# Editing a minibinder against a SnoaL-like protein

The target was a SnoaL-like domain-containing protein from a Gemmatimonadota bacterium: MKYSFAFITLVVMAACSPANNGSATSTAMLTDREIVEALDAEMAEFTAGWAAGDPERLSDLYTEDAVRILHDVSEPIRGKDAIRAEWVARFASEEERSSEATINNVRLSYRVIGPDLVIVDGLYEIFDEEGDFGYRGFWSTVERIRDGVARIVFETAGEYKVE

The starting design was an 89-residue helical minibinder: MELRELFEDKLAEYYKSSPKNKPNYIVAAAYIAIAYVLEQAEEDDEDDESLEEIALKNLEEFEKEYEDDEEIQEELAELRELIKKAFGR

Predicted structure:
Amino acid sequence: MKYSFAFITLVVMAACSPANNGSATSTAMLTDREIVEALDAEMAEFTAGWAAGDPERLSDLYTEDAVRILHDVSEPIRGKDAIRAEWVARFASEEERSSEATINNVRLSYRVIGPDLVIVDGLYEIFDEEGDFGYRGFWSTVERIRDGVARIVFETAGEYKVE
Amino acid sequence: MELRELFEDKLAEYYKSSPKNKPNYIVAAAYIAIAYVLEQAEEDDEDDESLEEIALKNLEEFEKEYEDDEEIQEELAELRELIKKAFGR
């Protein structure tokens, strides 16, 4: 689908990704293609796990010592086991979650901060089973990308109310 | 306490102080970027003066990119003071 929020005035920043092609001498450098492919695959898996209400599937996207900081949770959530438990609790408490609700994740930008580390910023939108807009929020992650696989080392996310 | 954890804890505090469920994701991203750049620099045995310069250089990129957003600038100024406090006196 080519339609996006296409008329969003947000500037999509690849500010930290001038074509980092990984010259012949650098085996540790990630290319833009490698980054986008890994991030797209991870986002697709997140979307599927969220739609299925599947805490195991979602927690598998995090590293063992990952941290989540959410605006509606009073303390940082440290480690994959705690992250899984929070997903379990969140899915159990959400009455509106159905197999027909959908999430639209939009990556806005990424910045390379190390040989295998990338910071990613984005937005999400939730639509109910009738396809009507429900709510939206933001997310930002630190991703470790190795062998074409992105995993979340750190995530912060929050919801904006519909006004 | 490790520098990464310091800035992660400060991000959590930022969330608690943010107006009513609307923390700015650009500011959150800046905290995260500083935390992880500093962790990498510590692993490379950079001294404290270099660590502060690395952190401020990264923050400067956010300040330049969003220079026309006064709300973001105000919140990034708080992060700048945190960096100075962590390394300066």
């Amino acid at each position: 689908m080519k339609y996006s929020f296409a008329f969003i005035t947000l500037v999509v920043m690849a500010a930290c990704s001038p074509a980092n092609n990984g010259s012949a001498t650098s085996t540790a450098m990630l290319t833009d293609r490698e980054i986008v492919e890994a991030l797209d695959a991870e986002m697709a898996e997140f979307t599927a796990g969220w739609a299925a209400g599947d805490p195991e599937r979602l927690s598998d996207l995090y590293t063992e010592d990952a941290v989540r900081i959410l605006h509606d949770v009073s303390e940082p959530i440290r480690g994959k086991d705690a992250i899984r438990a929070e997903w379990v609790a969140r899915f159990a408490s959400e009455e509106e979650r159905s197999s027909e609700a959908t999430i639209n994740n939009v990556r806005l930008s990424y910045r390379v901060i190390g040989p295998d580390l990338v910071i990613v910023d984005g937005l999400y939108e939730i639509f109910d089973e009738e396809g009507d807009f429900g709510y939206r929020g933001f997310w930002s992650t630190v991703e470790r990308i190795r062998d074409g696989v992105a995993r979340i080392v750190f995530e912060t996310a929050g919801e904006y109310k519909v006004e | 306490m490790e520098l990464r954890e310091l800035f992660e804890d400060k991000l959590a505090e930022y969330y608690k102080s943010s107006p009513k469920n609307k923390p700015n994701y650009i500011v959150a991203a800046a905290y995260i970027a500083i935390a992880y750049v500093l962790e990498q620099a510590e692993e490379d045995d950079e001294d404290d003066e270099s660590l502060e310069e690395i952190a401020l250089k990264n923050l400067e990129e956010f300040e330049k990119e969003y220079e026309d957003d006064e709300e973001i600038q105000e919140e990034l100024a708080e992060l700048r003071e945190l960096i100075k406090k962590a390394f300066g006196r």

The site lay mostly on the target's strands. Binder helix 1 covered target Ile69, Phe154 and Thr156, with its Glu8 and Asp9 forming salt bridges to target Arg78. Helix 2 stretched from target Phe138 across to Val142 and Ile113.

All structures were modelled, so every effect on binding is a prediction. Each design was built on, and compared with, the best one so far, called the template.

## The surface around target Phe138

The edit p.Tyr25Met seemed to diminish predicted affinity. In helix 2, binder Tyr25 had rested against target Leu108, Leu123 and Phe138, whereas the methionine design could not be placed reliably. A flexible chain probably fitted this patch less well than a flat ring. The starting design remained the template.

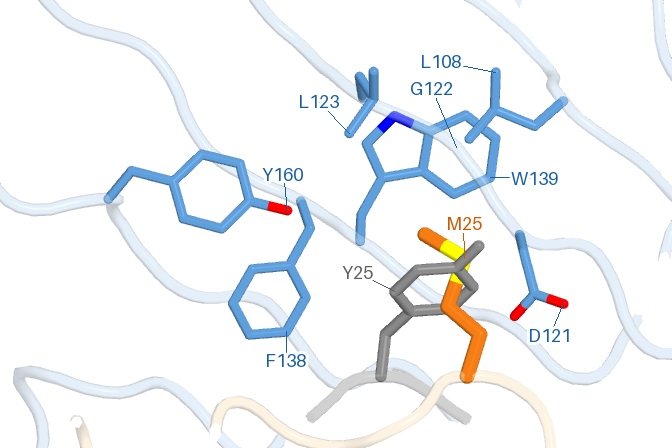
The edit p.Tyr25Met, with the old side chain gray, the new one orange, and target residues including Leu108, Leu123 and Phe138 blue. Here and below, any dashes link polar atoms that lie close in one sampled model; the text follows the consensus of the predictions, so the two can differ.

At the same position, p.Tyr25His appeared to help modelled binding and was carried forward. Histidine gave up target Leu108, kept Leu123 and Phe138, and added packing and a hydrogen bond with Tyr160. Its advantage may have come from combining a compact ring with well-placed polar atoms.

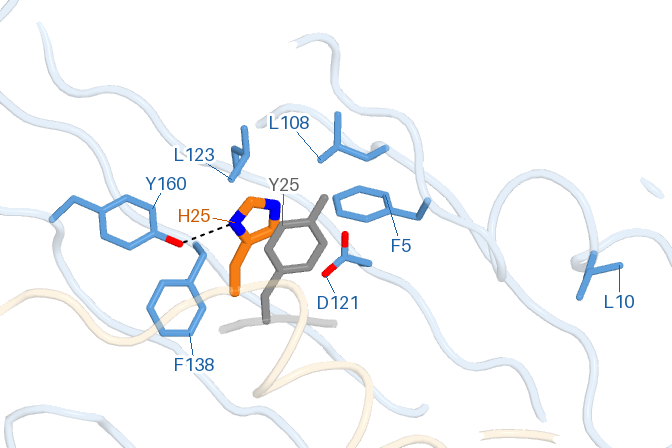
The edit p.Tyr25His beside target Leu123, Phe138 and Tyr160.

For p.Tyr15Lys, the predicted call was greatly reduced binding, and the template stood. From helix 1, binder Tyr15 had nestled among target Ile69, Leu70, His71 and Phe138 while hydrogen-bonding to Thr156. With lysine, the binding arrangement became uncertain, plausibly because a charge had replaced a broad ring in largely nonpolar surroundings.

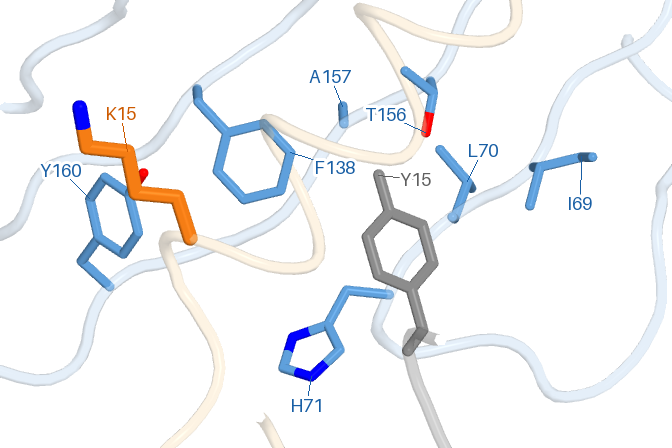
The p.Tyr15Lys design laid onto the earlier pose, with target Ile69, His71, Phe138 and Thr156.

The loop edit p.Pro23Leu seemed to lower computed affinity and was dropped. Binder Pro23 had touched target His71 and Phe138; leucine found no lasting partner, and the binder shifted. New contacts from binder His25 to target Asp121 and binder Glu65 to target Arg111 apparently did not compensate. Proline's constrained backbone may have held the loop against the target.

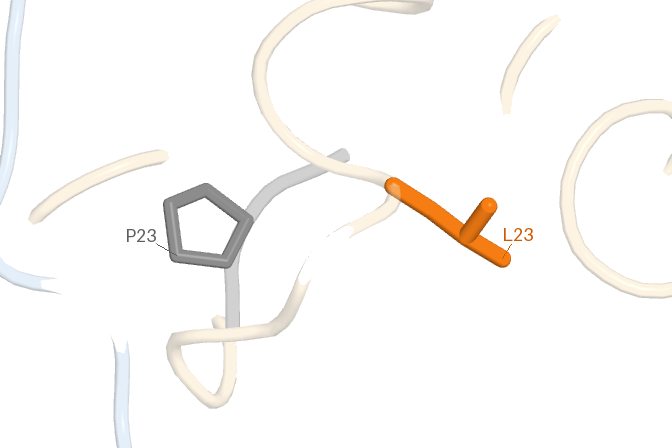
The edit p.Pro23Leu, with the old binder laid onto the new pose.

## The strand face and its margins

The pair p.Tyr36Phe + p.Phe62Trp appeared not to matter for predicted binding and was not kept. In helix 2, Phe36 retained tyrosine's contacts with target Val142, Val153 and Phe154 and added Ile113, suggesting that this hydrophobic patch did not need the hydroxyl. In helix 3, Trp62 reached target Arg111, which Phe62 had not steadily done in the template, and binder Glu65 bridged to the same arginine. More contacts did not make a better design.

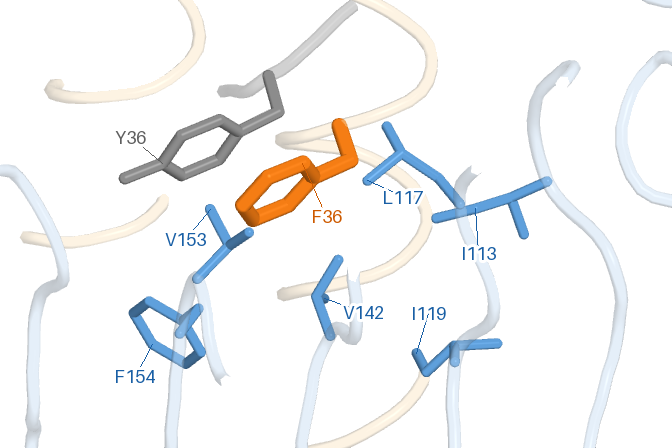
The edit p.Tyr36Phe among target Ile113, Val142, Val153 and Phe154.

The prediction for p.Asp69Asn + p.Glu75Gln was reduced binding, so both were discarded. Neither binder position, one in a loop and one in helix 4, held a target contact before or after. The pose shifted, and binder His25 traded its hydrogen bond to target Tyr160 for packing against Leu108 and Asp121, while binder Glu65 paired with target Arg111. Any effect of removing these charges was presumably indirect.

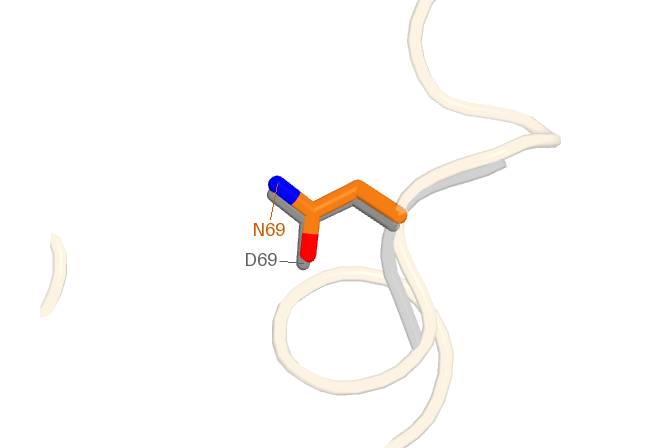
The edit p.Asp69Asn, with the old binder overlaid on the new pose.

Together, p.Lys16Tyr + p.Tyr66Thr seemed to diminish modelled affinity, leaving the template unchanged. Binder Lys16, in helix 1, had leaned on target Ser74. Tyrosine also touched target Val73 and hydrogen-bonded to the backbone of Leu70 and Val73, but binder Tyr15 lost target Leu70 and binder Pro23 lost target His71. The new ring may have unsettled its neighbours, although the edit at binder position 66, which had no steady target contact, could also have contributed.

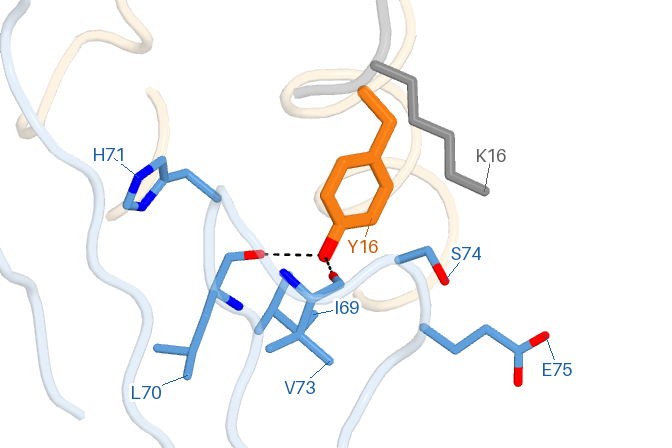
The edit p.Lys16Tyr near target Leu70, Val73 and Ser74.

The combination p.Glu5Asp + p.Val37Phe appeared to hurt predicted binding and was set aside. Either acid at position 5 of helix 1 only grazed target Arg78. In helix 2, Val37 had brushed target Ile113, whereas Phe37 pressed against target Leu10 and Ile113. The binder moved, again separating its Tyr15 and Pro23 from target Leu70 and His71, respectively. The added bulk was a possible cause.

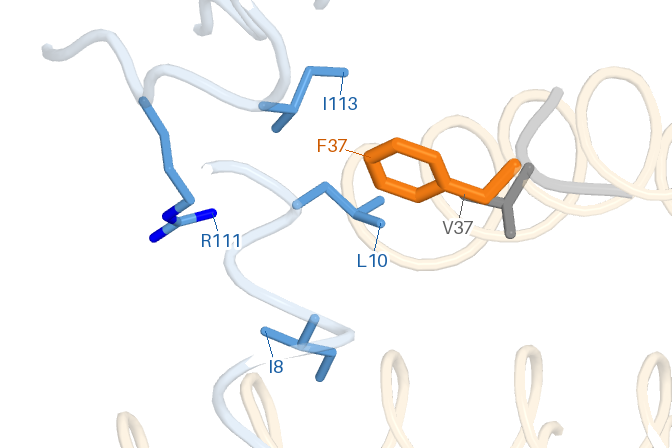
The edit p.Val37Phe with target Leu10 and Ile113.

For p.Lys20Asn + p.Glu39Met, the predicted call was enhanced binding, and this design became the template. Binder loop position 20 had no steady partner in either form. In helix 2, Met39 lightly touched target Leu117 and Arg144, where glutamate had made no lasting contact. Such faint contacts did not explain the gain, and neither edit could be credited alone.

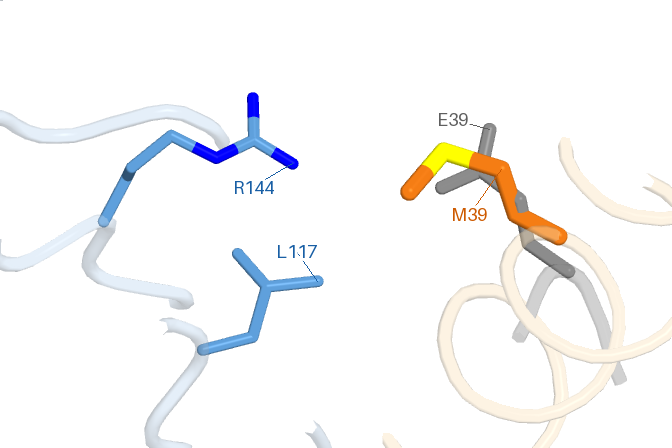
The edit p.Glu39Met near target Leu117 and Arg144.

## The loops and charged rim

The edits p.Ala12Glu + p.Glu43Lys seemed to diminish computed affinity sharply and were rejected. In helix 1, both Ala12 and Glu12 sat against target Pro76, while position 43 of helix 2 stayed unengaged. Despite gains elsewhere, binder Pro23 lost target His71 and binder Glu61 lost its salt bridge to target Arg111. A carboxylate may have been poorly suited to the nonpolar proline ring, but the edits were not tested separately.

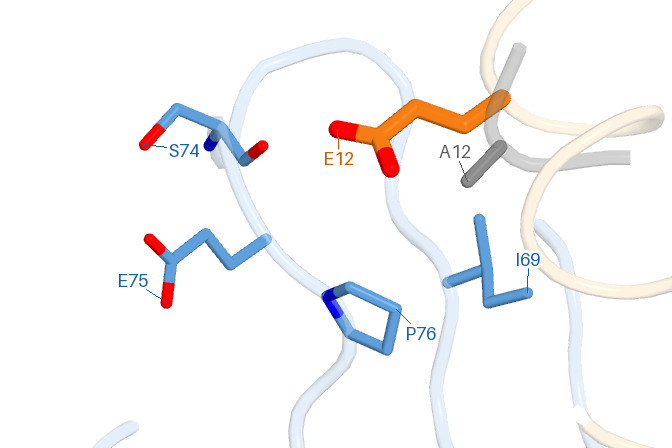
The edit p.Ala12Glu beside target Glu75 and Pro76.

In helix 3, p.Glu61Asp appeared to make little difference to predicted binding and was not adopted. Glutamate had formed a salt bridge with target Arg111, which the shorter aspartate scarcely reached. That particular bridge therefore probably contributed little.

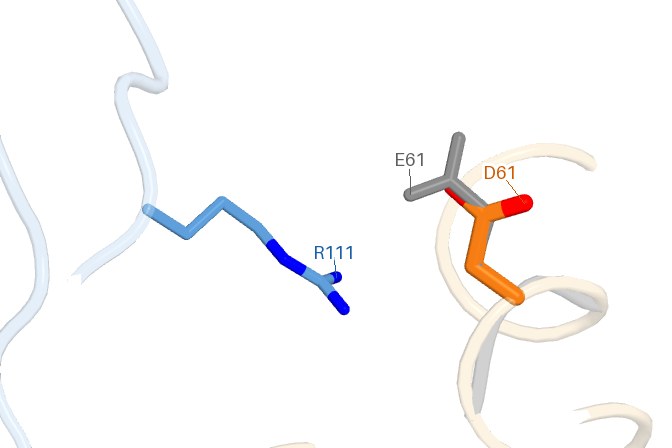
The edit p.Glu61Asp and target Arg111, with the old binder laid onto the new pose.

The prediction for p.Lys22Tyr was much weaker binding, so lysine stayed. This binder loop residue had only skimmed target Lys161, whereas tyrosine lay against both Tyr160 and Lys161. The pose shifted, and binder Pro23 parted from target His71. The new packing may have drawn the loop out of a better position.

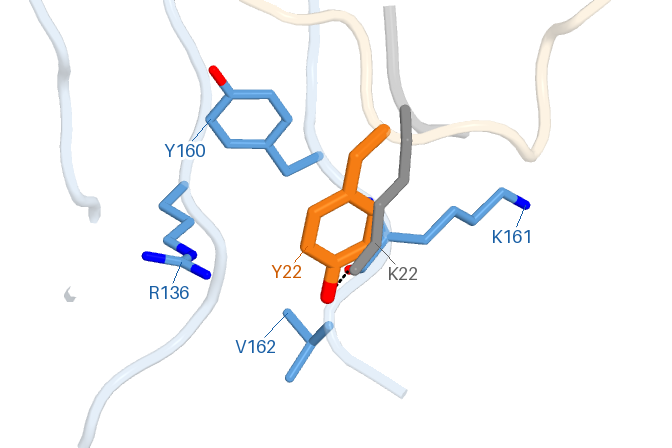
The edit p.Lys22Tyr beside target Tyr160 and Lys161.

In the same loop, p.Asn21His + p.Pro23Ile seemed to lower modelled affinity greatly, and neither was retained. Binder position 21 exchanged a glancing contact with target His71 for one with Phe138. Ile23 lost proline's packing against both, and binder Glu61 lost its bridge to target Arg111. As with leucine, a larger hydrophobic residue apparently could not stand in for proline, though His21 may have shared the blame.

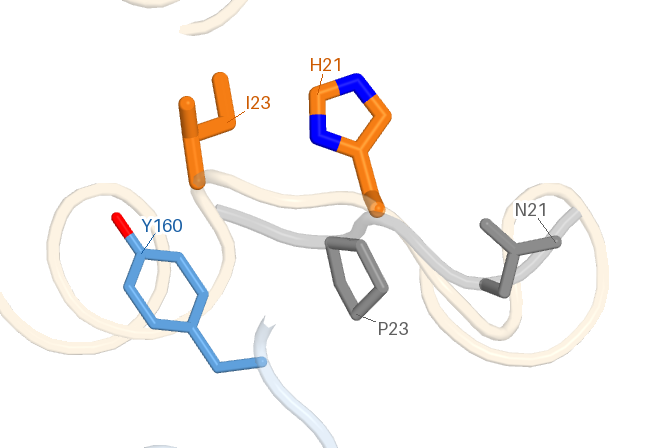
The edits p.Asn21His + p.Pro23Ile and target Tyr160, with the old binder laid onto the new pose.

## The strands at target Arg111 and Ile119, and the binder's helices

The helix 2 pair p.Ile32Val + p.Ala33Glu appeared to help predicted binding and entered the template. The smaller Val32 kept target Phe154 but lost Val142. Where Ala33 had just reached target Ile119, Glu33 packed against Ile119 and Arg111 and formed a salt bridge with the arginine, replacing the one from binder Glu61. Binder Glu8 also gained target Ile69. Glutamate plausibly suited this mixed patch by offering both methylene groups and a complementary charge, although its effect was not isolated.

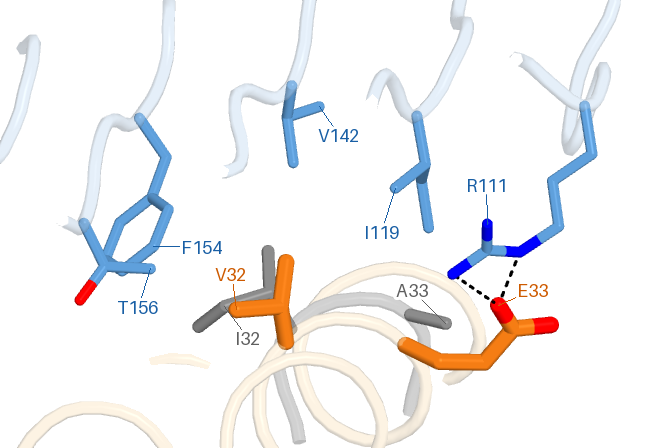
The edits p.Ile32Val + p.Ala33Glu with target Arg111, Ile119, Val142 and Phe154.

For p.Leu79Ile, the predicted call was essentially unchanged binding, and leucine stayed. Neither side chain at this helix 4 position engaged the target, consistent with a conservative swap outside the interface.

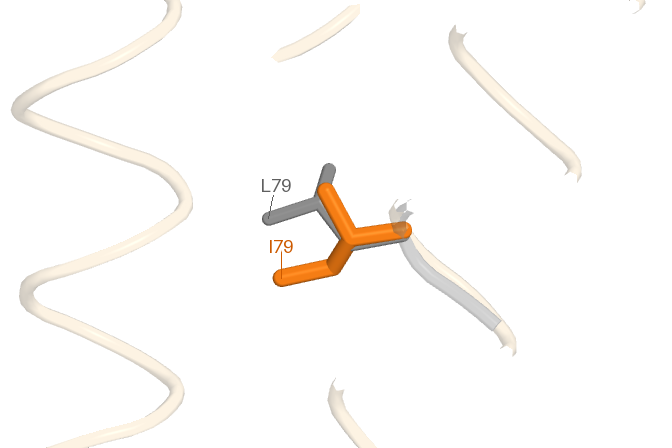
The edit p.Leu79Ile, with no target residue close enough to draw.

Back in helix 2, p.Ala28Gly + p.Glu33Ala seemed to diminish predicted affinity severely, and the template stood. Gly28 lost alanine's light touch on target Phe138. Ala33 gave up target Arg111 and only grazed Ile119, and binder Glu8 lost target Ile69. This supported a role for Glu33, but glycine could also have loosened the helix.

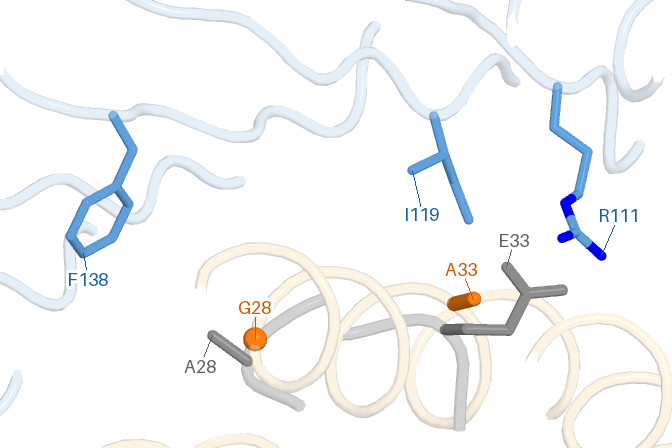
The edits p.Ala28Gly + p.Glu33Ala with target Arg111, Ile119 and Phe138.

## The whole interface

The best design carried p.Lys20Asn + p.Tyr25His + p.Ile32Val + p.Ala33Glu + p.Glu39Met. Its predicted binding was far better than that of the starting design, and its interface was modelled with confidence.

Its sequence was: MELRELFEDKLAEYYKSSPNNKPNHIVAAAYVEIAYVLMQAEEDDEDDESLEEIALKNLEEFEKEYEDDEEIQEELAELRELIKKAFGR

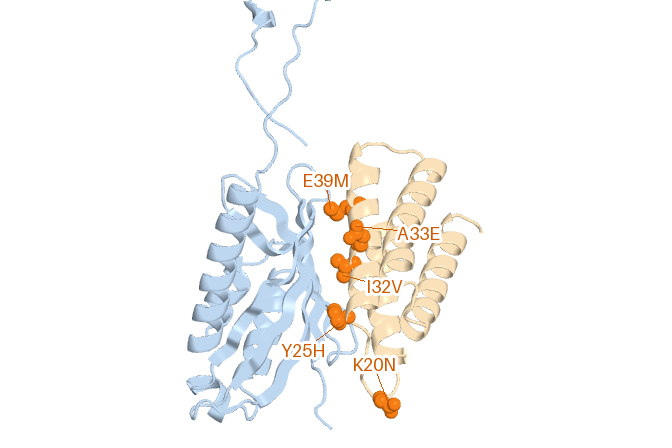
The final complex, with the target pale blue, the binder pale orange, and side chains that differ from the start as orange spheres.

The predictions favored a hydrophobic centre edged with acids. Binder Leu11, Val32 and an aromatic residue at 36 covered the strands around target Phe154. Binder Glu8 and Asp9 paired with target Arg78, and binder Glu33 with target Arg111. Positions 8, 9 and 11 were never edited, so their roles rested on modelled contacts alone.

Around target Phe138, the predictions favored a binder with tyrosine at 15, proline at 23 and a compact hydrogen-bonding ring, histidine, at 25. They disfavored lysine at 15, tyrosine at 22, branched aliphatic residues at 23 and methionine at 25. Paired edits cautioned, less directly, against an acid at 12, bulky rings at 16 or 37, and glycine at 28 combined with alanine at 33. Every design that separated binder Pro23 from target His71 was predicted to bind less well, whatever contacts it gained.